User: The target is a Sel1 repeat family protein from Geobacteraceae: MTKDTLHGTGIQKCECTAPDEQESCNCACENDSTPTTHNDKLIDFKQRSSELRKKGLLSSSVSAFEATRALAFGIMYLTGEGVVRDTARAAEFLATAAKGGISQAKHELAKLHLEGVAVPYDPDYARLLLEGASDDEYLPSTVYLAEMYLFGKNGPKDIEAALELLYVGAAKSDPAAMYYLALIYDKEAEYQNSFEAAYWYRRAAEYGHFKSQIRLASLYAMGQGVPQCPETAQAFLEVAQESLEEQDPRFLLWQGEHFVAQPETEFLAQALIQAAADMHHTPAQRVLMQRGWRR
The starting design is an 87-residue minibinder: MKPKVDEETAEKIFKEGWAVLEESKGKSLKERIKKLNEYAEKAKEKYGVEDIFEEIDFEGLSDEEIKDKIKKKNGSLLYTIYKELDK
Where do they meet?

Reply: On a largely hydrophobic helical surface of the target, including Phe65, Thr68, Ala72, Phe73 and Met76, with Arg69 and Arg89 supplying positive charge and a loop at Glu81 to Val84 alongside. The binder brings its first helix, an opening loop, and its fourth helix with the loop before it. Every structure here is computed rather than measured, and each binding change reflects how a predictive model rates that variant's interface.

User: What does K15R/G75A do?

Reply: Predicted binding is about the same. Binder Arg15 lies more fully against target Phe65 than lysine does, and Ala75 meets target Ile75. But Arg15 also sits near the like-charged target Arg69, which may offset those gains. The starting design remains the running best.

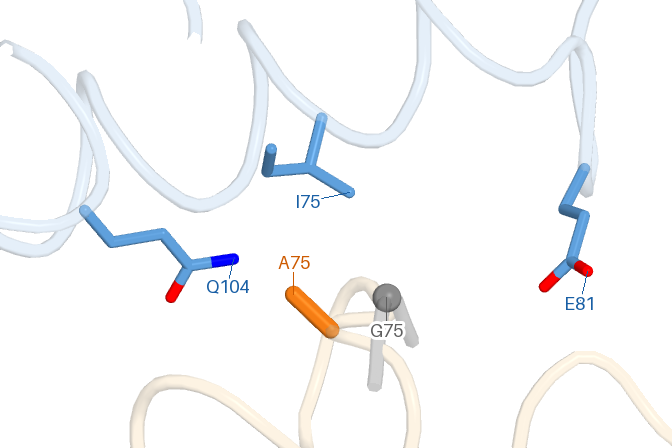
G75A near target Ile75, Glu81 and Gln104, with the old side chain gray, the new one orange and target residues blue. Only one of the repeated predictions is pictured each time, with dashes for its possible hydrogen bonds; the text counts only contacts that most of the models share.

User: And K4Y/E7W?

Reply: This candidate has weaker predicted binding and is dropped. In the first helix, binder Glu7 hydrogen-bonds to target Tyr77 and forms a salt bridge with Arg89. Trp7 trades both for contact with target Arg69, Phe73 and Phe93. In the opening loop, Tyr4 lies against target Val83 and Val84 but lacks lysine's hydrogen bond to the Gly80 backbone, and binder Ala10 loses target Met76. Added aromatic surface apparently fails to repay the lost interactions.

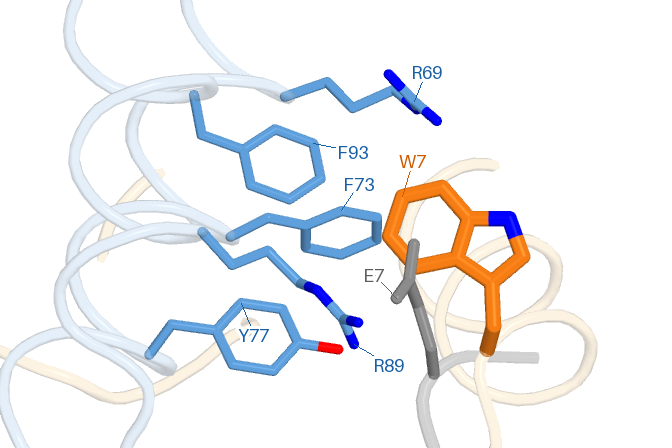
E7W with target Arg69, Phe73, Tyr77, Arg89 and Phe93.

User: How does A10D/K87L fare?

Reply: Predicted binding is far weaker, and the binder cannot be placed reliably. Binder Ala10 rests on target Phe73 and Met76, where a carboxylate would shed water without finding a partner. That makes Asp10 the likelier cause, since the terminal Lys87 only grazes target Ile102, though the substitutions are not tested apart.

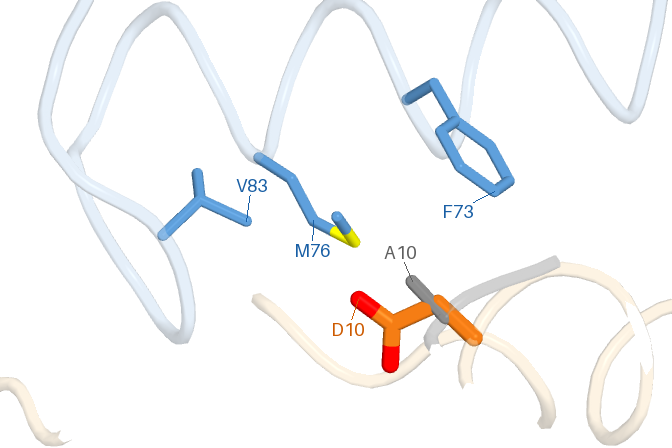
A10D beside target Phe73, Met76 and Val83.

User: What about K4R/F14A?

Reply: Again the prediction is for far weaker binding, with no dependable arrangement of the complex. Binder Phe14, in the first helix, spreads its ring across target Phe65, Thr68, Arg69 and Ala72. A methyl group cannot cover that patch, which seems a bigger disruption than exchanging one positive side chain for another at position 4.

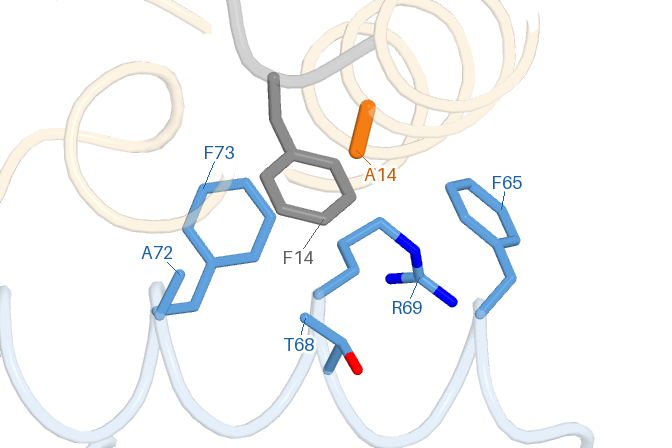
F14A facing target Phe65, Thr68, Arg69, Ala72 and Phe73.

User: And K4L/F14Q?

Reply: Computed binding is far weaker here too, and the placement is uncertain. Glutamine has more reach than alanine, but offers a polar amide in place of a broad hydrophobic ring. Binder position 4 also changes, yet both candidates remove Phe14, which suggests that the ring anchors the interface.

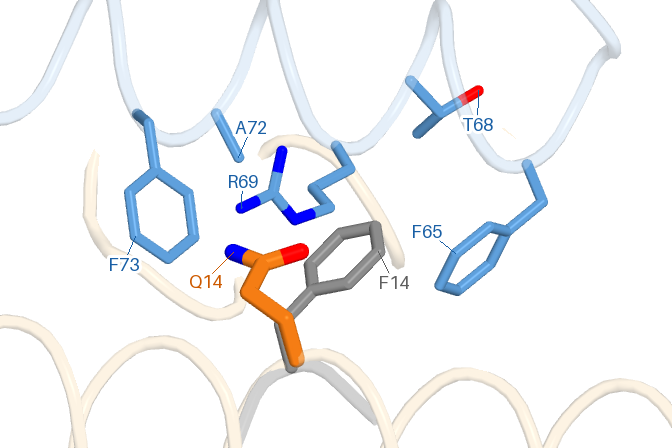
F14Q, with the variant laid onto the earlier design's pose, near target Phe65, Thr68, Arg69, Ala72 and Phe73.

User: What happens with E7A/E11S?

Reply: The pair makes predicted binding far weaker. Binder Glu7 and Glu11 lie a helical turn apart and pair with target Arg89 and Arg69, respectively. Ala7 only brushes target Phe73 and Tyr77, while Ser11 touches Phe73. Losing the salt bridges and the Tyr77 hydrogen bond probably explains the drop, though neither substitution's share is known.

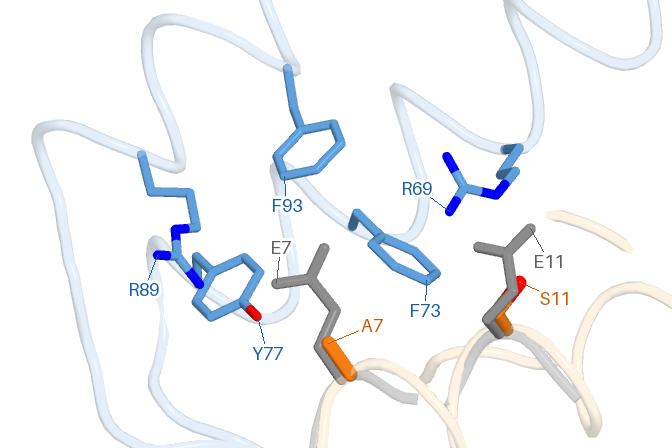
E7A and E11S with target Arg69, Phe73, Tyr77, Arg89 and Phe93.

User: How about W18Y/K71R?

Reply: There is no clear change in predicted binding. Further along the first helix, binder Tyr18 keeps tryptophan's contacts with target Phe65 and Thr68 but not Ala64, so a smaller aromatic ring seems sufficient. Position 71, in the binder's third helix, has no lasting target contact with either side chain.

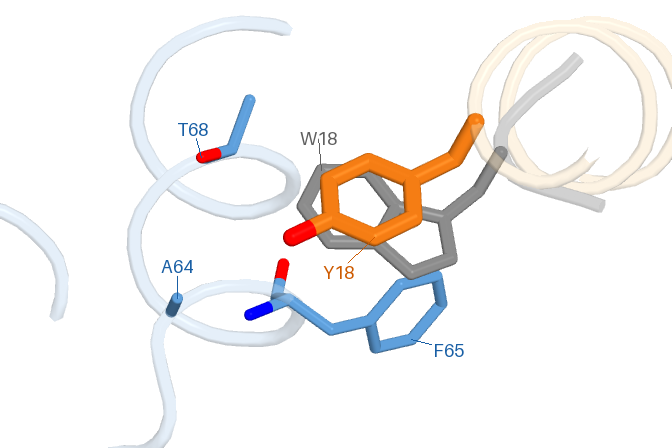
W18Y against target Ala64, Phe65 and Thr68.

User: What does K15A/K71S give?

Reply: Essentially unchanged predicted binding. Binder residue 15 only skims target Phe65 as lysine or alanine, and residue 71 stays out of contact, so neither lysine appears to contribute much. Binder Glu11 picks up contact with target Phe73, to no evident benefit.

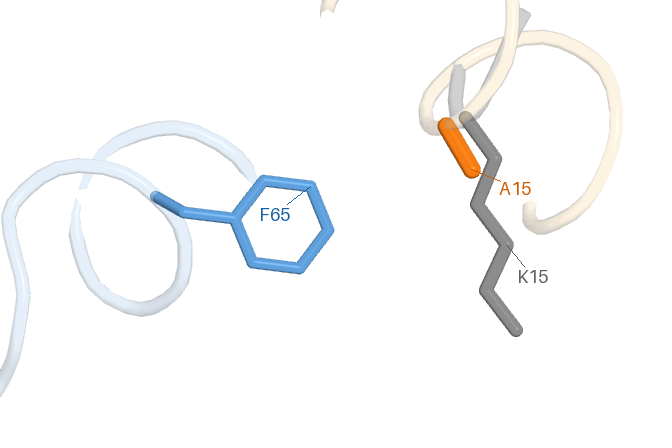
K15A near target Phe65.

User: And A10Y/N74Y?

Reply: Predicted binding holds level. Binder Tyr10 keeps target Phe73 and Met76, extends to Gly82 and Val83, and hydrogen-bonds to the Gly82 backbone. In the loop before the fourth helix, Tyr74 meets target Ile75. However, binder Val5 loses its backbone hydrogen bond to Gly82 and Leu77 loses Phe73, so gains and losses may cancel.

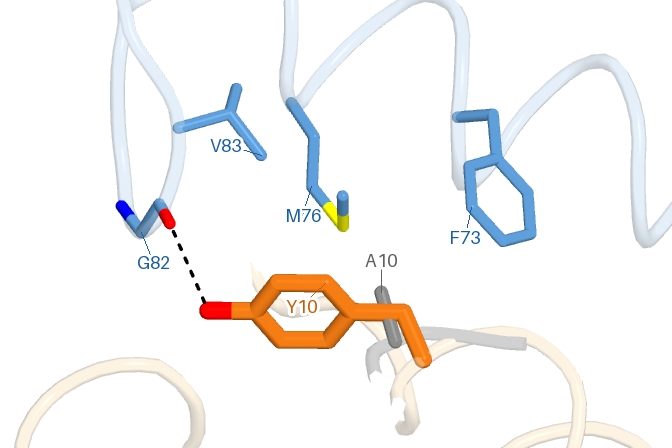
A10Y with target Phe73, Met76, Gly82 and Val83.

User: What about K71L/G75H?

Reply: The modelled binding stays much as it is. Binder Leu71 finds no stable partner on the target, and His75, like glycine, only glances off target Glu81.

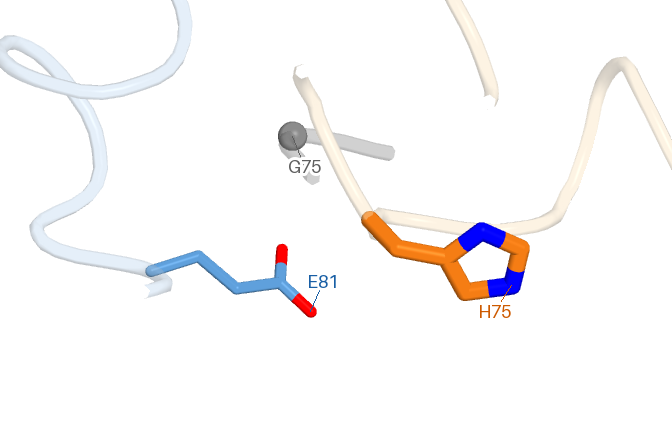
G75H near target Glu81, with the old binder laid onto the new pose.

User: How does K4R/W18Y compare?

Reply: It matches the running best in predicted binding. Binder Arg4 hydrogen-bonds to the backbone of target Val83 instead of Gly80, and Tyr18 again covers target Phe65 and Thr68. Since arginine is tolerated here, the loss of Phe14 becomes a more convincing explanation for the K4R/F14A result.

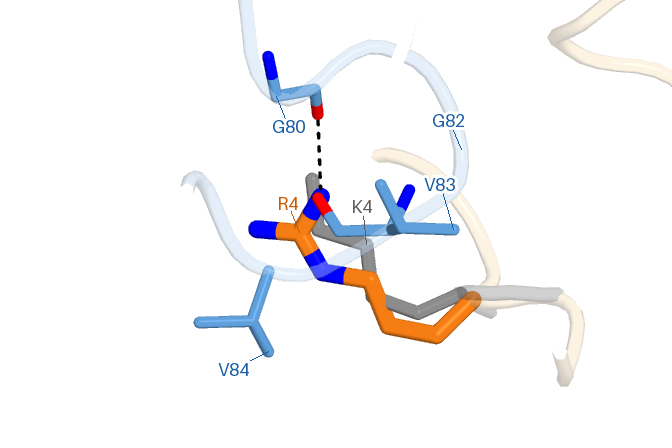
K4R beside target Gly80, Gly82, Val83 and Val84.

User: And V5S/N74R?

Reply: Predicted binding hardly moves. Binder Val5 touches target Gly82 and shares a backbone hydrogen bond with it, whereas Ser5 holds no lasting contact. Arg74 likewise gives up asparagine's faint contact with target Gln104. These loop contacts look dispensable.

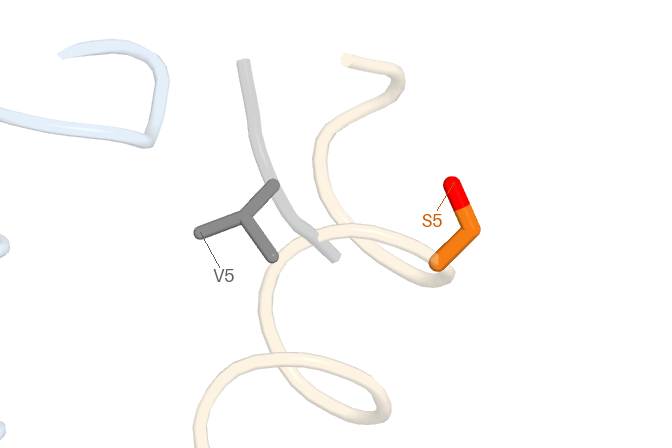
V5S, with the old binder laid onto the new pose and no target residue close enough to draw.

User: What comes of T80S/D86N?

Reply: No appreciable shift in predicted binding, so the starting design is still the running best. In the fourth helix, binder Ser80 lacks threonine's methyl group, keeping target Ala72 but losing Leu71. Binder Phe14 gains target Phe73 while Trp18 loses Ala64. Residue 86 stays off the interface.

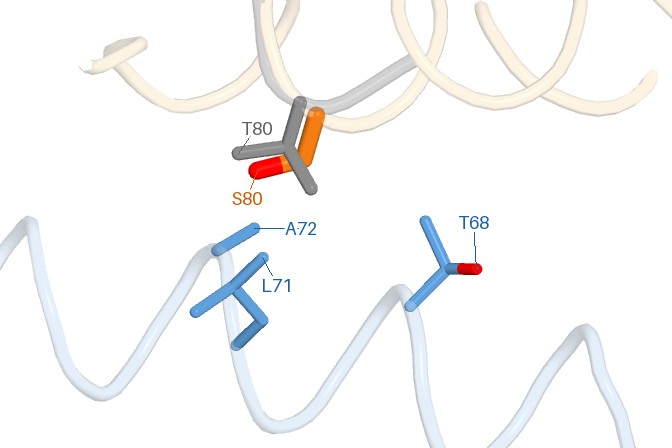
T80S with target Thr68, Leu71 and Ala72.

User: What about K4L/S76G?

Reply: Predicted binding is stronger, and this candidate becomes the running best. Binder Leu4 gives up the hydrogen bond to target Gly80 but keeps Gly82 and Val83, nonpolar neighbors that suit leucine. Gly76, like serine, only brushes target Glu81, though its flexibility may let the adjoining fourth helix settle differently. There, binder Tyr79 gains target Ile75 and Thr80 hydrogen-bonds to the Thr68 backbone, while Glu84 no longer lies against Thr68. Binder Ala10 also loses target Met76. Neither substitution can be credited alone.

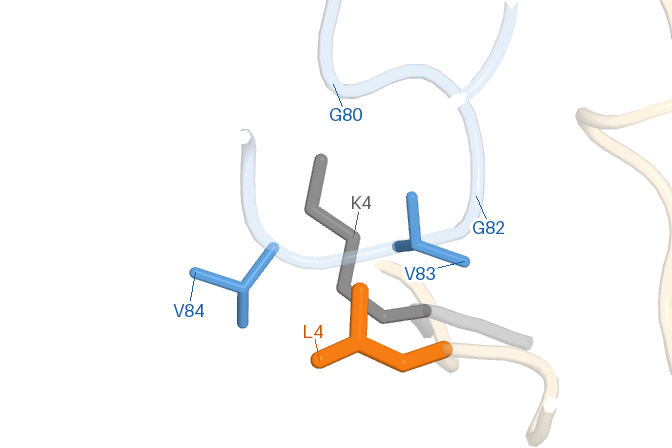
K4L beside target Gly80, Gly82, Val83 and Val84.

User: And A10L/K27L on that design?

Reply: The prediction is stronger binding, so both substitutions carry forward into a new running best. Binder Leu10 spans target Phe73 and Met76, where alanine reaches only Phe73. Binder Ile52 and Leu77 also close around Met76, while Leu4 loses target Gly82 and Lys15 loses Phe65. Better burial of the methionine is a plausible reason. Leu27, in a binder loop, has no lasting target contact, but an indirect effect remains possible.

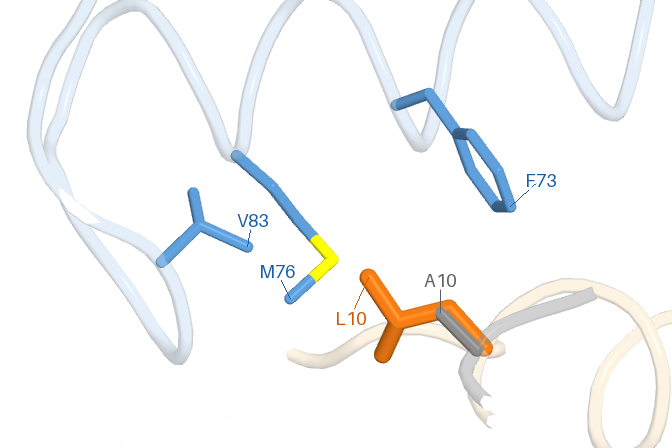
A10L with target Phe73, Met76 and Val83.

User: How does L4I/E11N do?

Reply: Predicted binding is about equal, and the running best stands. Binder Ile4 adds target Val84 to Val83, and Asn11 replaces the salt bridge to target Arg69 with a hydrogen bond while still touching Phe73. Binder Lys2 gains a salt bridge to target Glu81, and binder Glu54 no longer sits near that like charge. These gains could mask a cost at position 11.

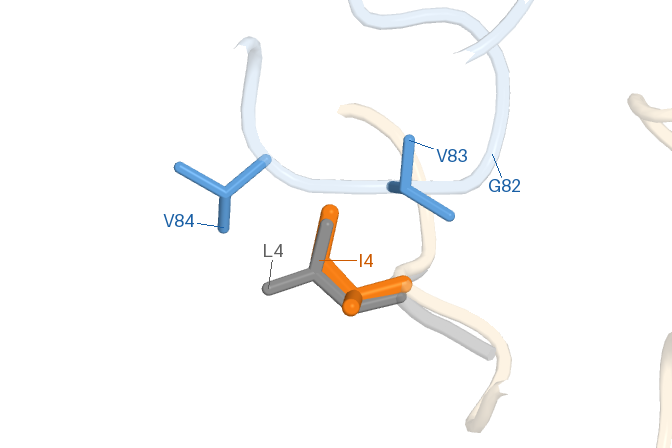
L4I near target Gly82, Val83 and Val84.

User: Which design is best overall?

Reply: The one carrying K4L/A10L/K27L/S76G, with far stronger predicted binding than the start and a confidently modelled interface.
Its sequence is: MKPLVDEETLEKIFKEGWAVLEESKGLSLKERIKKLNEYAEKAKEKYGVEDIFEEIDFEGLSDEEIKDKIKKKNGGLLYTIYKELDK

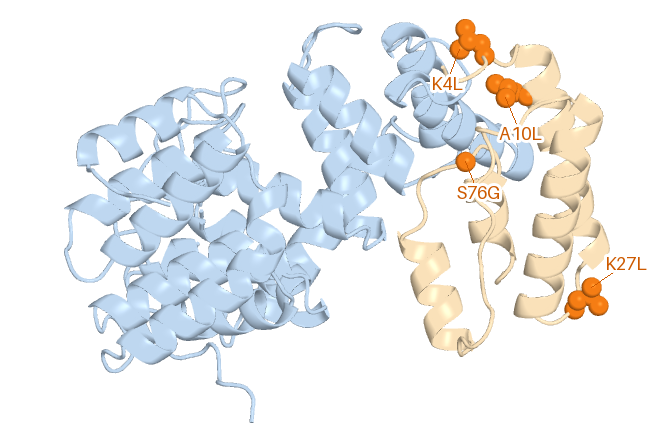
The final complex, with the target pale blue, the binder pale orange and side chains that differ from the start as orange spheres.

User: What does this target want from a binder?

Reply: The predictions favor a helix with hydrophobic side chains flanked by polar partners for the target's arginines. On the binder, that means phenylalanine at 14 over target Phe65, Thr68, Arg69 and Ala72, tryptophan or tyrosine at 18, and leucine at 10 against target Phe73 and Met76, supported by Ile52 and Leu77. Binder Glu7 pairs with target Tyr77 and Arg89, while position 11 engages Arg69 as glutamate or, in one candidate, asparagine.

Leucine or isoleucine at binder position 4 suits target Val83, alongside glycine at 76, and binder Tyr79 and Thr80 cover target Leu71, Ala72 and Ile75 between them. Binder positions 15, 71 and 75 look permissive. Although the evidence comes from paired substitutions, the predictions argue against a small or polar residue at 14, a negative charge at 10, tryptophan at 7, and stripping both Glu7 and Glu11.